# Designing a minibinder for an alcohol dehydrogenase domain protein

The target is an alcohol dehydrogenase catalytic domain-containing protein from Methanomassiliicoccus luminyensis.

Target sequence: MMRSTAGEIPRPRSAGTMKALVAYPPNRGSVVLEERPIPSPGPGQALLSVVRVGIDGTDMEIGEGVYGAPPEGERGLIIGHEALARVEEVGGGVTNVKAGDLVVPTVRRPCPENCINCRSGEMDRCRTGHYREHGIHMLHGFAAEKGLTDAKYLVKA

Starting binder: GRKYYYPYIILLLSRGSSQPIIIRAKSDKKLSFEEVDKIAEKYLKDNGINIKLEDFVVIPIGIKEEN

The two are predicted to dock like this:
Amino acid sequence: MMRSTAGEIPRPRSAGTMKALVAYPPNRGSVVLEERPIPSPGPGQALLSVVRVGIDGTDMEIGEGVYGAPPEGERGLIIGHEALARVEEVGGGVTNVKAGDLVVPTVRRPCPENCINCRSGEMDRCRTGHYREHGIHMLHGFAAEKGLTDAKYLVKA
Amino acid sequence: GRKYYYPYIILLLSRGSSQPIIIRAKSDKKLSFEEVDKIAEKYLKDNGINIKLEDFVVIPIGIKEEN
């Protein structure tokens, strides 16, 4: 009757890429749809499969080179800061969320120096200027197939 | 903020396709995710696209008008 085939051929974990909307501040120019590496979650992090991301005037200003900055040592910034996503994979030590959870990542992160204003949650008054914001300032956003964030900043939907 | 009024853009990124789908709609307000979903689902149906909305990244682009 039908031939039995070897059922599943394991696909290598992709050295693959994902589609992402990338801006290059401070350069003027349109946002570019690019292939970017899929990130892997390290300890305390979660890899998200993005469901939705909103794009607004802030993202347009970033695309025009008026605002925003890529992560240190990188030239491009994946934009998008208003996202709904599912947890795809978690790194070591993550206990507050698990694969399959529907989540909203918060955007702002304290500066590495954890200055008194960042420590109190007032990153917009960061004393060092090294605060980070997903999709805006020194941290890639969520206008992509997947995104990466520290799991402790995820809010279950 | 004030109302939005322009073409509202809904960009659908297929996880397995190189071509995005671009949907233009009019809106005088920021659309909720449910409203965006309804517009996108109707577009897919009306255009005979037999891919479920869940297989796209849904990117609504609503520009707030400055006052």

All structures and outcomes described here are computed predictions that have not been checked by experiment.

## The binder's strands and their neighbours

Q: Binder Ile61, in the third strand, rests against target Ile55. What does Ile61→Gln do?

A: Predicted affinity is lower, and the mutant cannot be placed reliably on the target. A polar amide is probably a poor partner for the hydrocarbon side chain of Ile55. The starting sequence remains the working design.

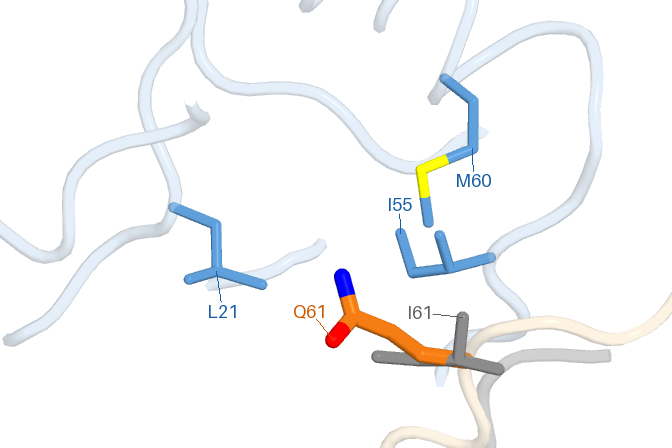
Ile61→Gln overlaid on the earlier pose near target Leu21, Ile55 and Met60, with the old side chain gray, the new one orange and target residues blue. In every panel, a dashed line is a polar contact in that particular model; only those that persist from model to model count as bonds in the text.

Q: In the first strand, binder Leu11 touches target Leu21. How does Leu11→Val fare?

A: It is predicted to weaken binding, and its position on the target becomes uncertain. Valine is still hydrophobic but may be too short to reach Leu21.

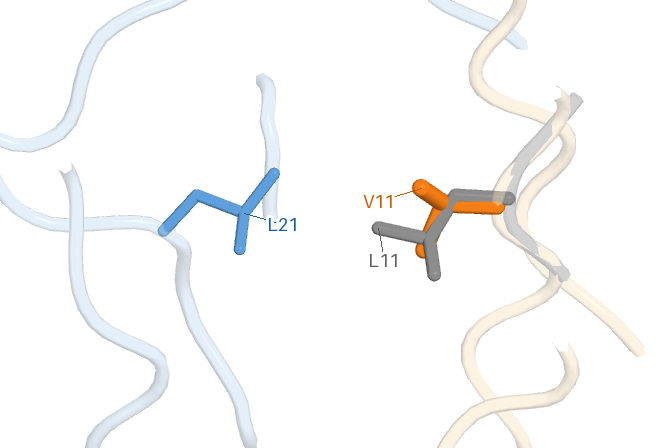
Leu11→Val beside target Leu21.

Q: Binder Arg15 hydrogen-bonds to the backbone of target Val50 and Glu145, while binder Val58 pairs backbone to backbone with target Val51 and Val53. What follows from Arg15→Asn/Val58→Met?

A: The pair lowers predicted affinity and leaves no dependable bound structure. Asparagine lacks arginine's reach, and methionine favors strands less than valine does, so either could be responsible.

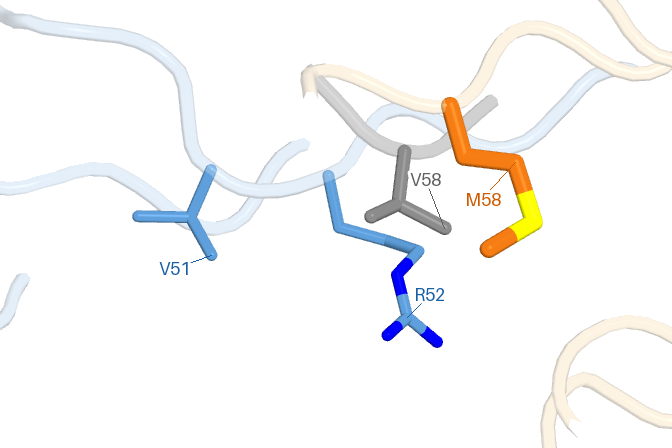
Val58→Met with target Val51 and Arg52.

Q: Binder Phe56 only grazes target Val51. Does Phe56→Met matter?

A: Predicted affinity is about the same, and the substitution is not kept. Methionine brushes target Val51 and Arg52, while binder Leu13 gains contact with target Lys19 and binder Phe33 with target Val53. Either nonpolar side chain seems adequate at this peripheral position.

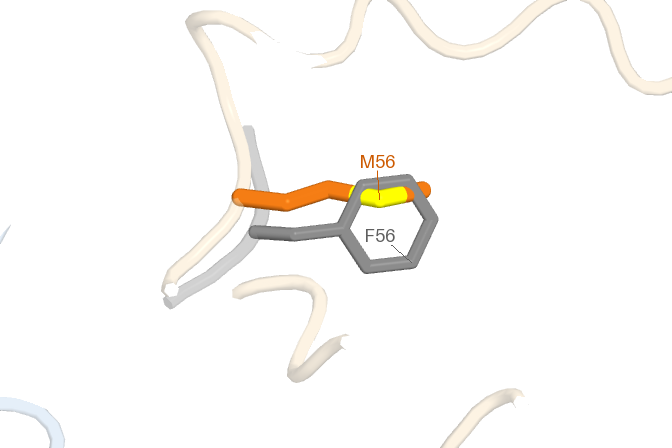
Phe56→Met, with no target residue near enough to draw.

Q: The backbone of binder Pro60 hydrogen-bonds to that of target Ile55. What happens with Pro60→Ser?

A: Predicted affinity is much higher, and this mutant becomes the working design. Ser60 keeps the Ile55 bond and engages the backbone of target Val53 through both its own backbone and its hydroxyl. Binder Phe33, Asp37 and Ile59 also gain packing against target Val53, Arg52 and Ala143, respectively. Proline has no backbone NH to donate, so serine probably completes a strand pairing that proline interrupts.

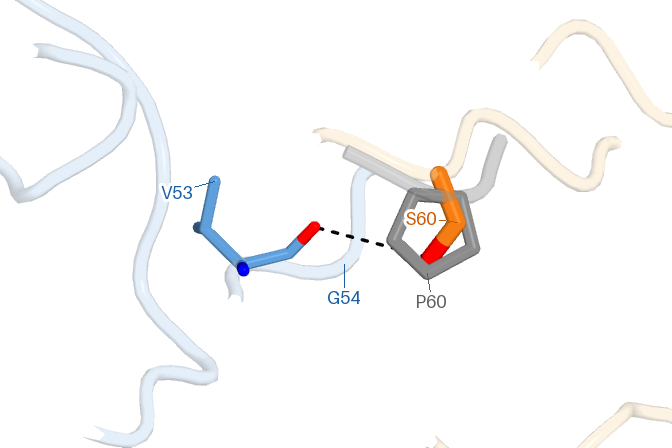
Pro60→Ser alongside target Val53 and Gly54.

## The strand pairing and its flanks

Q: Binder Leu13 now lies against target Lys19 and Leu33. What is the effect of Leu13→Tyr?

A: It is predicted to weaken binding greatly. Tyrosine finds no lasting partner. Although binder Phe56 gains a backbone hydrogen bond to target Arg52, binder Leu11, Pro20 and Asp37 lose their packing against target Leu21, Leu33 and Arg52. The rigid ring may fit poorly and displace its neighbours.

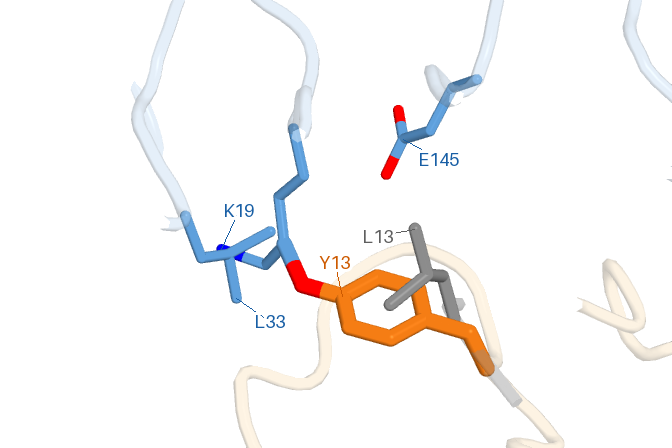
Leu13→Tyr among target Lys19, Leu33 and Glu145.

Q: Binder Lys30, in a loop, forms a salt bridge with target Glu82. How does Lys30→Ala compare?

A: Predicted affinity is lower. Alanine makes no persistent contact with the target, and losing the charge pair is the likely cost.

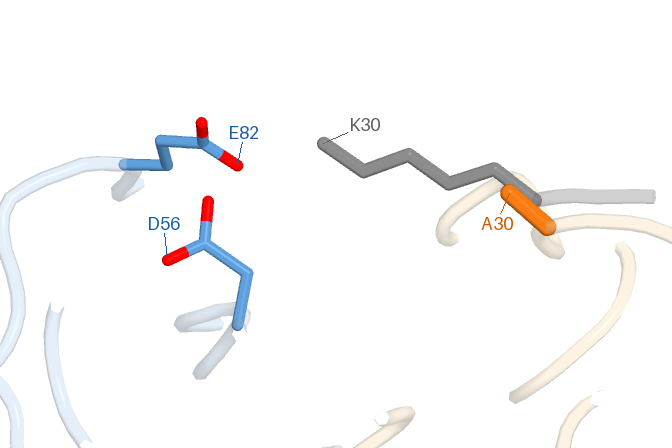
Lys30→Ala near target Asp56 and Glu82.

Q: Binder Ser60 pairs with the backbone of target Val53 and Ile55, and binder Gly62 with that of Ile55. What does Ser60→Pro/Gly62→Ser do?

A: This mutant has much lower predicted affinity. Both positions still bond to Ile55, and proline touches target Gly54, but the Val53 bonds disappear. Binder Ile59 and Ile63 also lose contact with target Ala143 and Asp56, respectively. Given the earlier single substitution at position 60, proline is the likely culprit, though the effect of Ser62 alone is unknown.

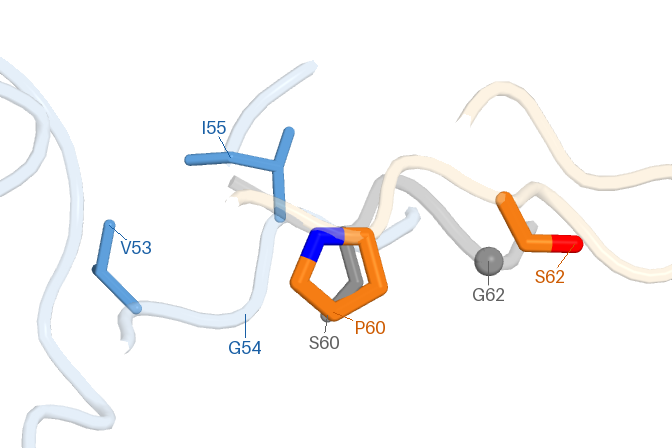
Ser60→Pro/Gly62→Ser along target Val53, Gly54 and Ile55.

Q: Back at binder Leu13, next to target Lys19 and Leu33, what comes of Leu13→Trp?

A: Binding is predicted to be much weaker. Tryptophan keeps both partners and adds target Ala20 and Leu21, yet binder Leu11, Pro20 and Val57 lose their contacts with target Leu21, Leu33 and Glu145. As with tyrosine, a bulky ring seems to disturb the surrounding fit, even when it touches more of the target itself.

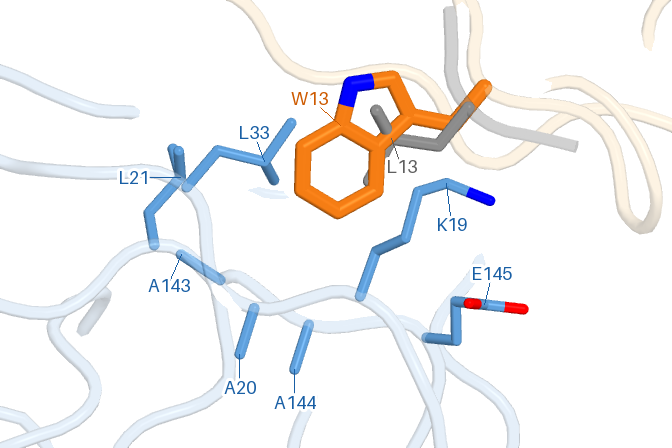
Leu13→Trp with target residues including Lys19, Ala20, Leu21 and Leu33.

## Third-strand side chains and the helix

Q: Binder Ile61 contacts target Ile55. How does the isomer swap Ile61→Leu turn out?

A: Predicted affinity is far lower. Leucine still touches Ile55, and binder Ile59 now does too, so the contacts do not explain the loss. Both leucine and glutamine lack isoleucine's branch at the beta carbon, which may help hold the strand extended.

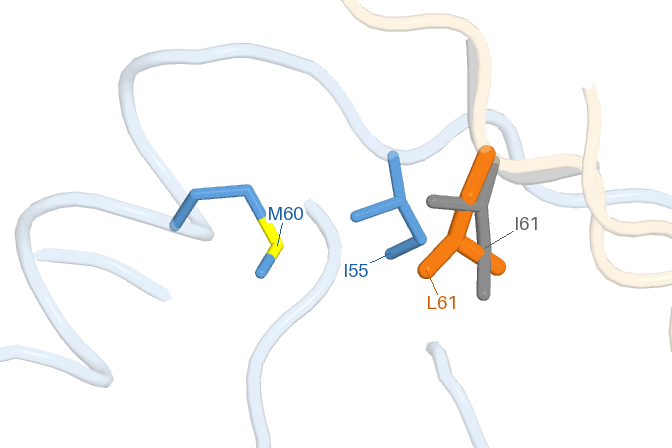
Ile61→Leu next to target Ile55 and Met60.

Q: In the working design, binder Phe56 lightly brushes target Val51 and Arg52. What about Phe56→Asp?

A: It is predicted to weaken binding sharply. The new residue makes a backbone hydrogen bond to target Arg52, while binder Ile63 loses contact with target Asp56. Since methionine is tolerated in the starting design, this position may need nonpolar bulk, perhaps to support the binder's own fold.

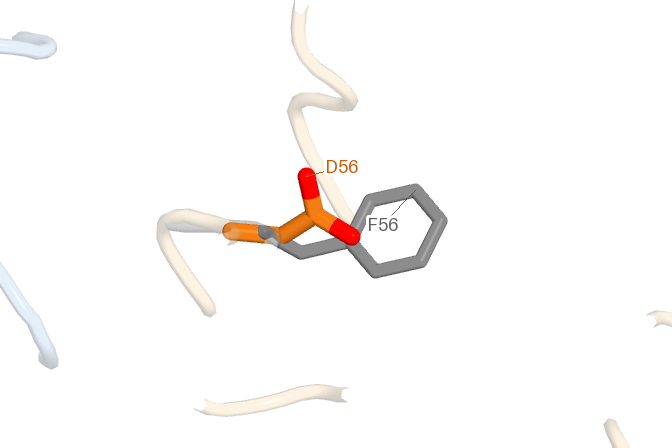
Phe56→Asp, with no target residue close enough to show.

Q: Binder Ile59 sits among target Leu21, Val53 and Ala143. What does Ile59→Gln change?

A: Predicted affinity is much lower, and no trustworthy arrangement of the complex emerges. Burying an amide in this hydrophobic patch would probably cost its hydrogen bonds to water without replacing them.

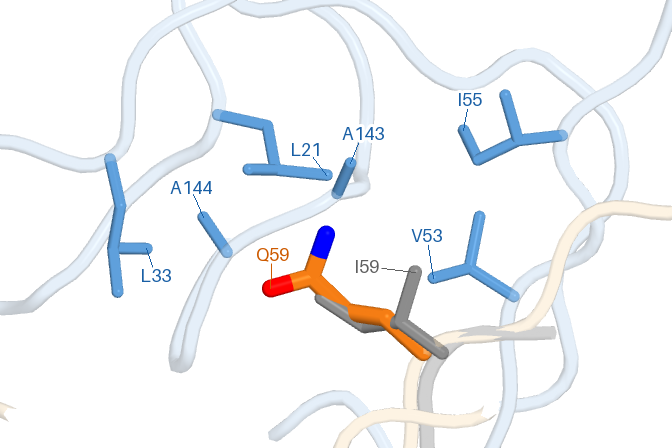
Ile59→Gln overlaid on the earlier pose, with target residues including Leu21, Val53, Ile55 and Ala143.

Q: From the helix, binder Asp37 leans on target Arg52 and forms a salt bridge with it. How does Asp37→Ser do?

A: Weaker binding is predicted. Serine still hydrogen-bonds to Arg52, but a neutral hydroxyl probably cannot replace the attraction between carboxylate and arginine.

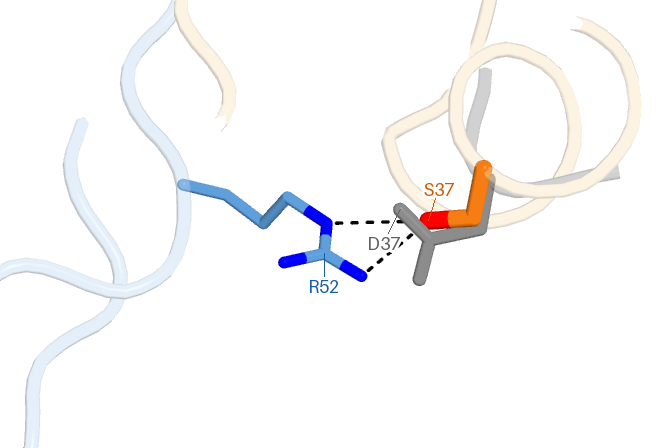
Asp37→Ser facing target Arg52.

Q: With binder Ile59 against target Leu21, Val53 and Ala143, what results from Ile59→Leu?

A: The mutant's predicted affinity is far lower. Leucine retains those partners and adds target Ile55, while binder Leu11 loses target Leu21. Together with the glutamine result, this suggests that the site needs isoleucine's shape as well as its hydrophobicity. The working design still carries only Pro60→Ser.

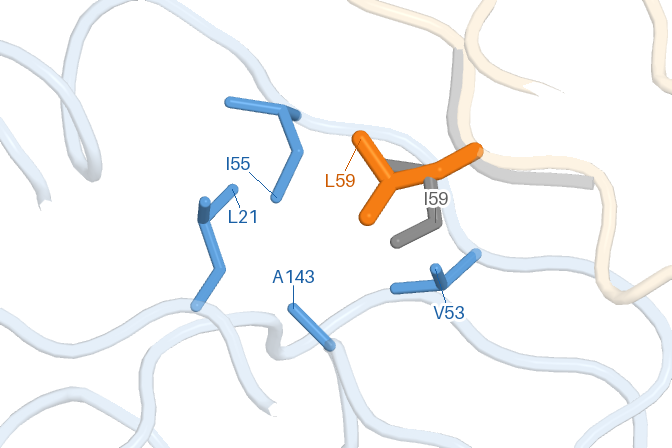
Ile59→Leu amid target Leu21, Val53, Ile55 and Ala143.

## The loops at the rim

Q: Binder Ser14 makes a backbone hydrogen bond to target Lys19, which binder Ser18 just skims. What is the effect of Ser14→Glu/Ser18→Asp?

A: The pair is predicted to strengthen binding and joins the working design. Glu14 has no stable target partner, and Asp18 only skims Lys19. Nearby, binder Arg15 gains hydrogen bonds to target Ser49 and the Val50 backbone, and the backbone of binder Gly16 bonds to target Glu145. Binder Ile59 loses target Ala143. The added negative charge may complement target Arg3, Arg11 and Lys19, or the loop may settle more favorably. Neither substitution can be credited alone.

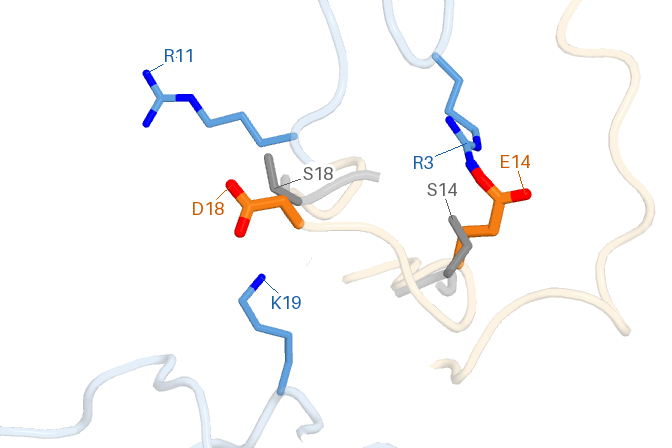
Ser14→Glu/Ser18→Asp near target Arg3, Arg11 and Lys19, with the old binder overlaid on the new pose.

Q: Binder Asp18 has marginal contact with target Lys19, and binder Leu53 rests on target Arg52. How does Asp18→Thr/Leu53→Tyr fare?

A: Predicted affinity is lower. Both new residues keep the old partners, so the contacts offer no explanation. Lost charge at position 18 or extra bulk at position 53 could be the cause.

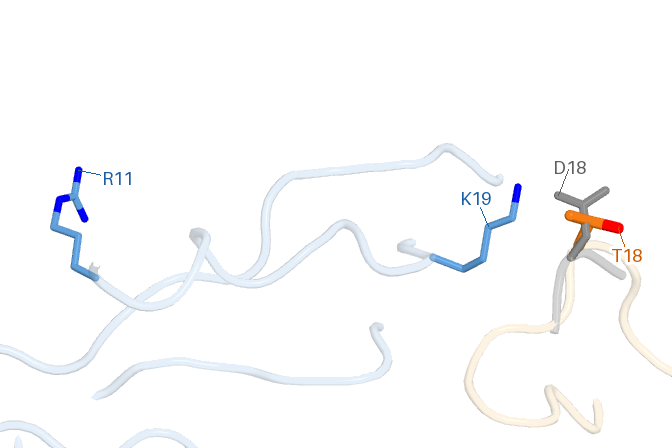
Asp18→Thr near target Arg11 and Lys19.

Q: Binder Gln19 has no consistent contact with the target. Does Gln19→Glu make a difference?

A: Predicted affinity is essentially unchanged, and glutamine stays. Glutamate finds no partner either, suggesting that negative charge does not help everywhere in this loop.

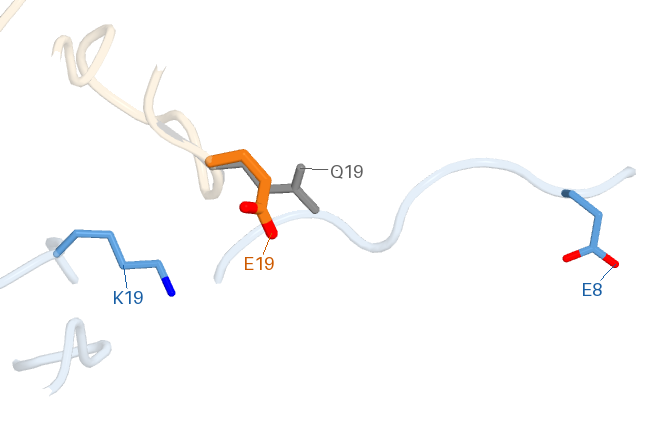
Binder Gln19→Glu with target Glu8 and Lys19.

## The interface as a whole

The best design carries Ser14→Glu/Ser18→Asp/Pro60→Ser. Its predicted affinity is much higher than that of the starting binder, and its interface is modelled with confidence.

Final binder: GRKYYYPYIILLLERGSDQPIIIRAKSDKKLSFEEVDKIAEKYLKDNGINIKLEDFVVISIGIKEEN

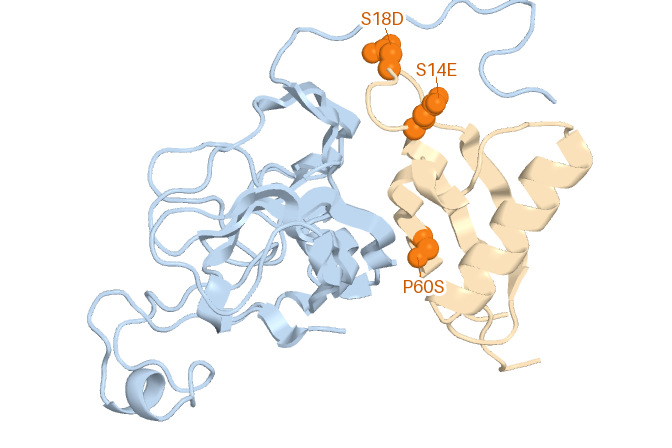
The final complex, with the target pale blue, the binder pale orange and side chains that differ from the start as orange spheres.

The predictions favor a binder whose third strand pairs, through Val58, Ser60 and Gly62, with the backbone of target Val51, Val53 and Ile55. Serine suits position 60, probably for its backbone NH, since the backbone bond to Val53 persists in the final design while the hydroxyl bond does not. Isoleucine is preferred at position 59, against target Leu21 and Val53, and at position 61, against target Ile55.

Around that strand, the predictions favor leucine at binder positions 11 and 13, a sizeable nonpolar residue at 56, and salt bridges from binder Lys30 to target Glu82 and binder Asp37 to target Arg52. At the rim, they favor binder Glu14 and Asp18 together, with Arg15 hydrogen-bonding to the target.

They argue against proline at binder position 60, large aromatic rings at 13, a shorter side chain at 11, aspartate at 56 and the removal of either salt bridge. At 59 and 61 they disfavor both polar glutamine and leucine, despite leucine's close resemblance to isoleucine.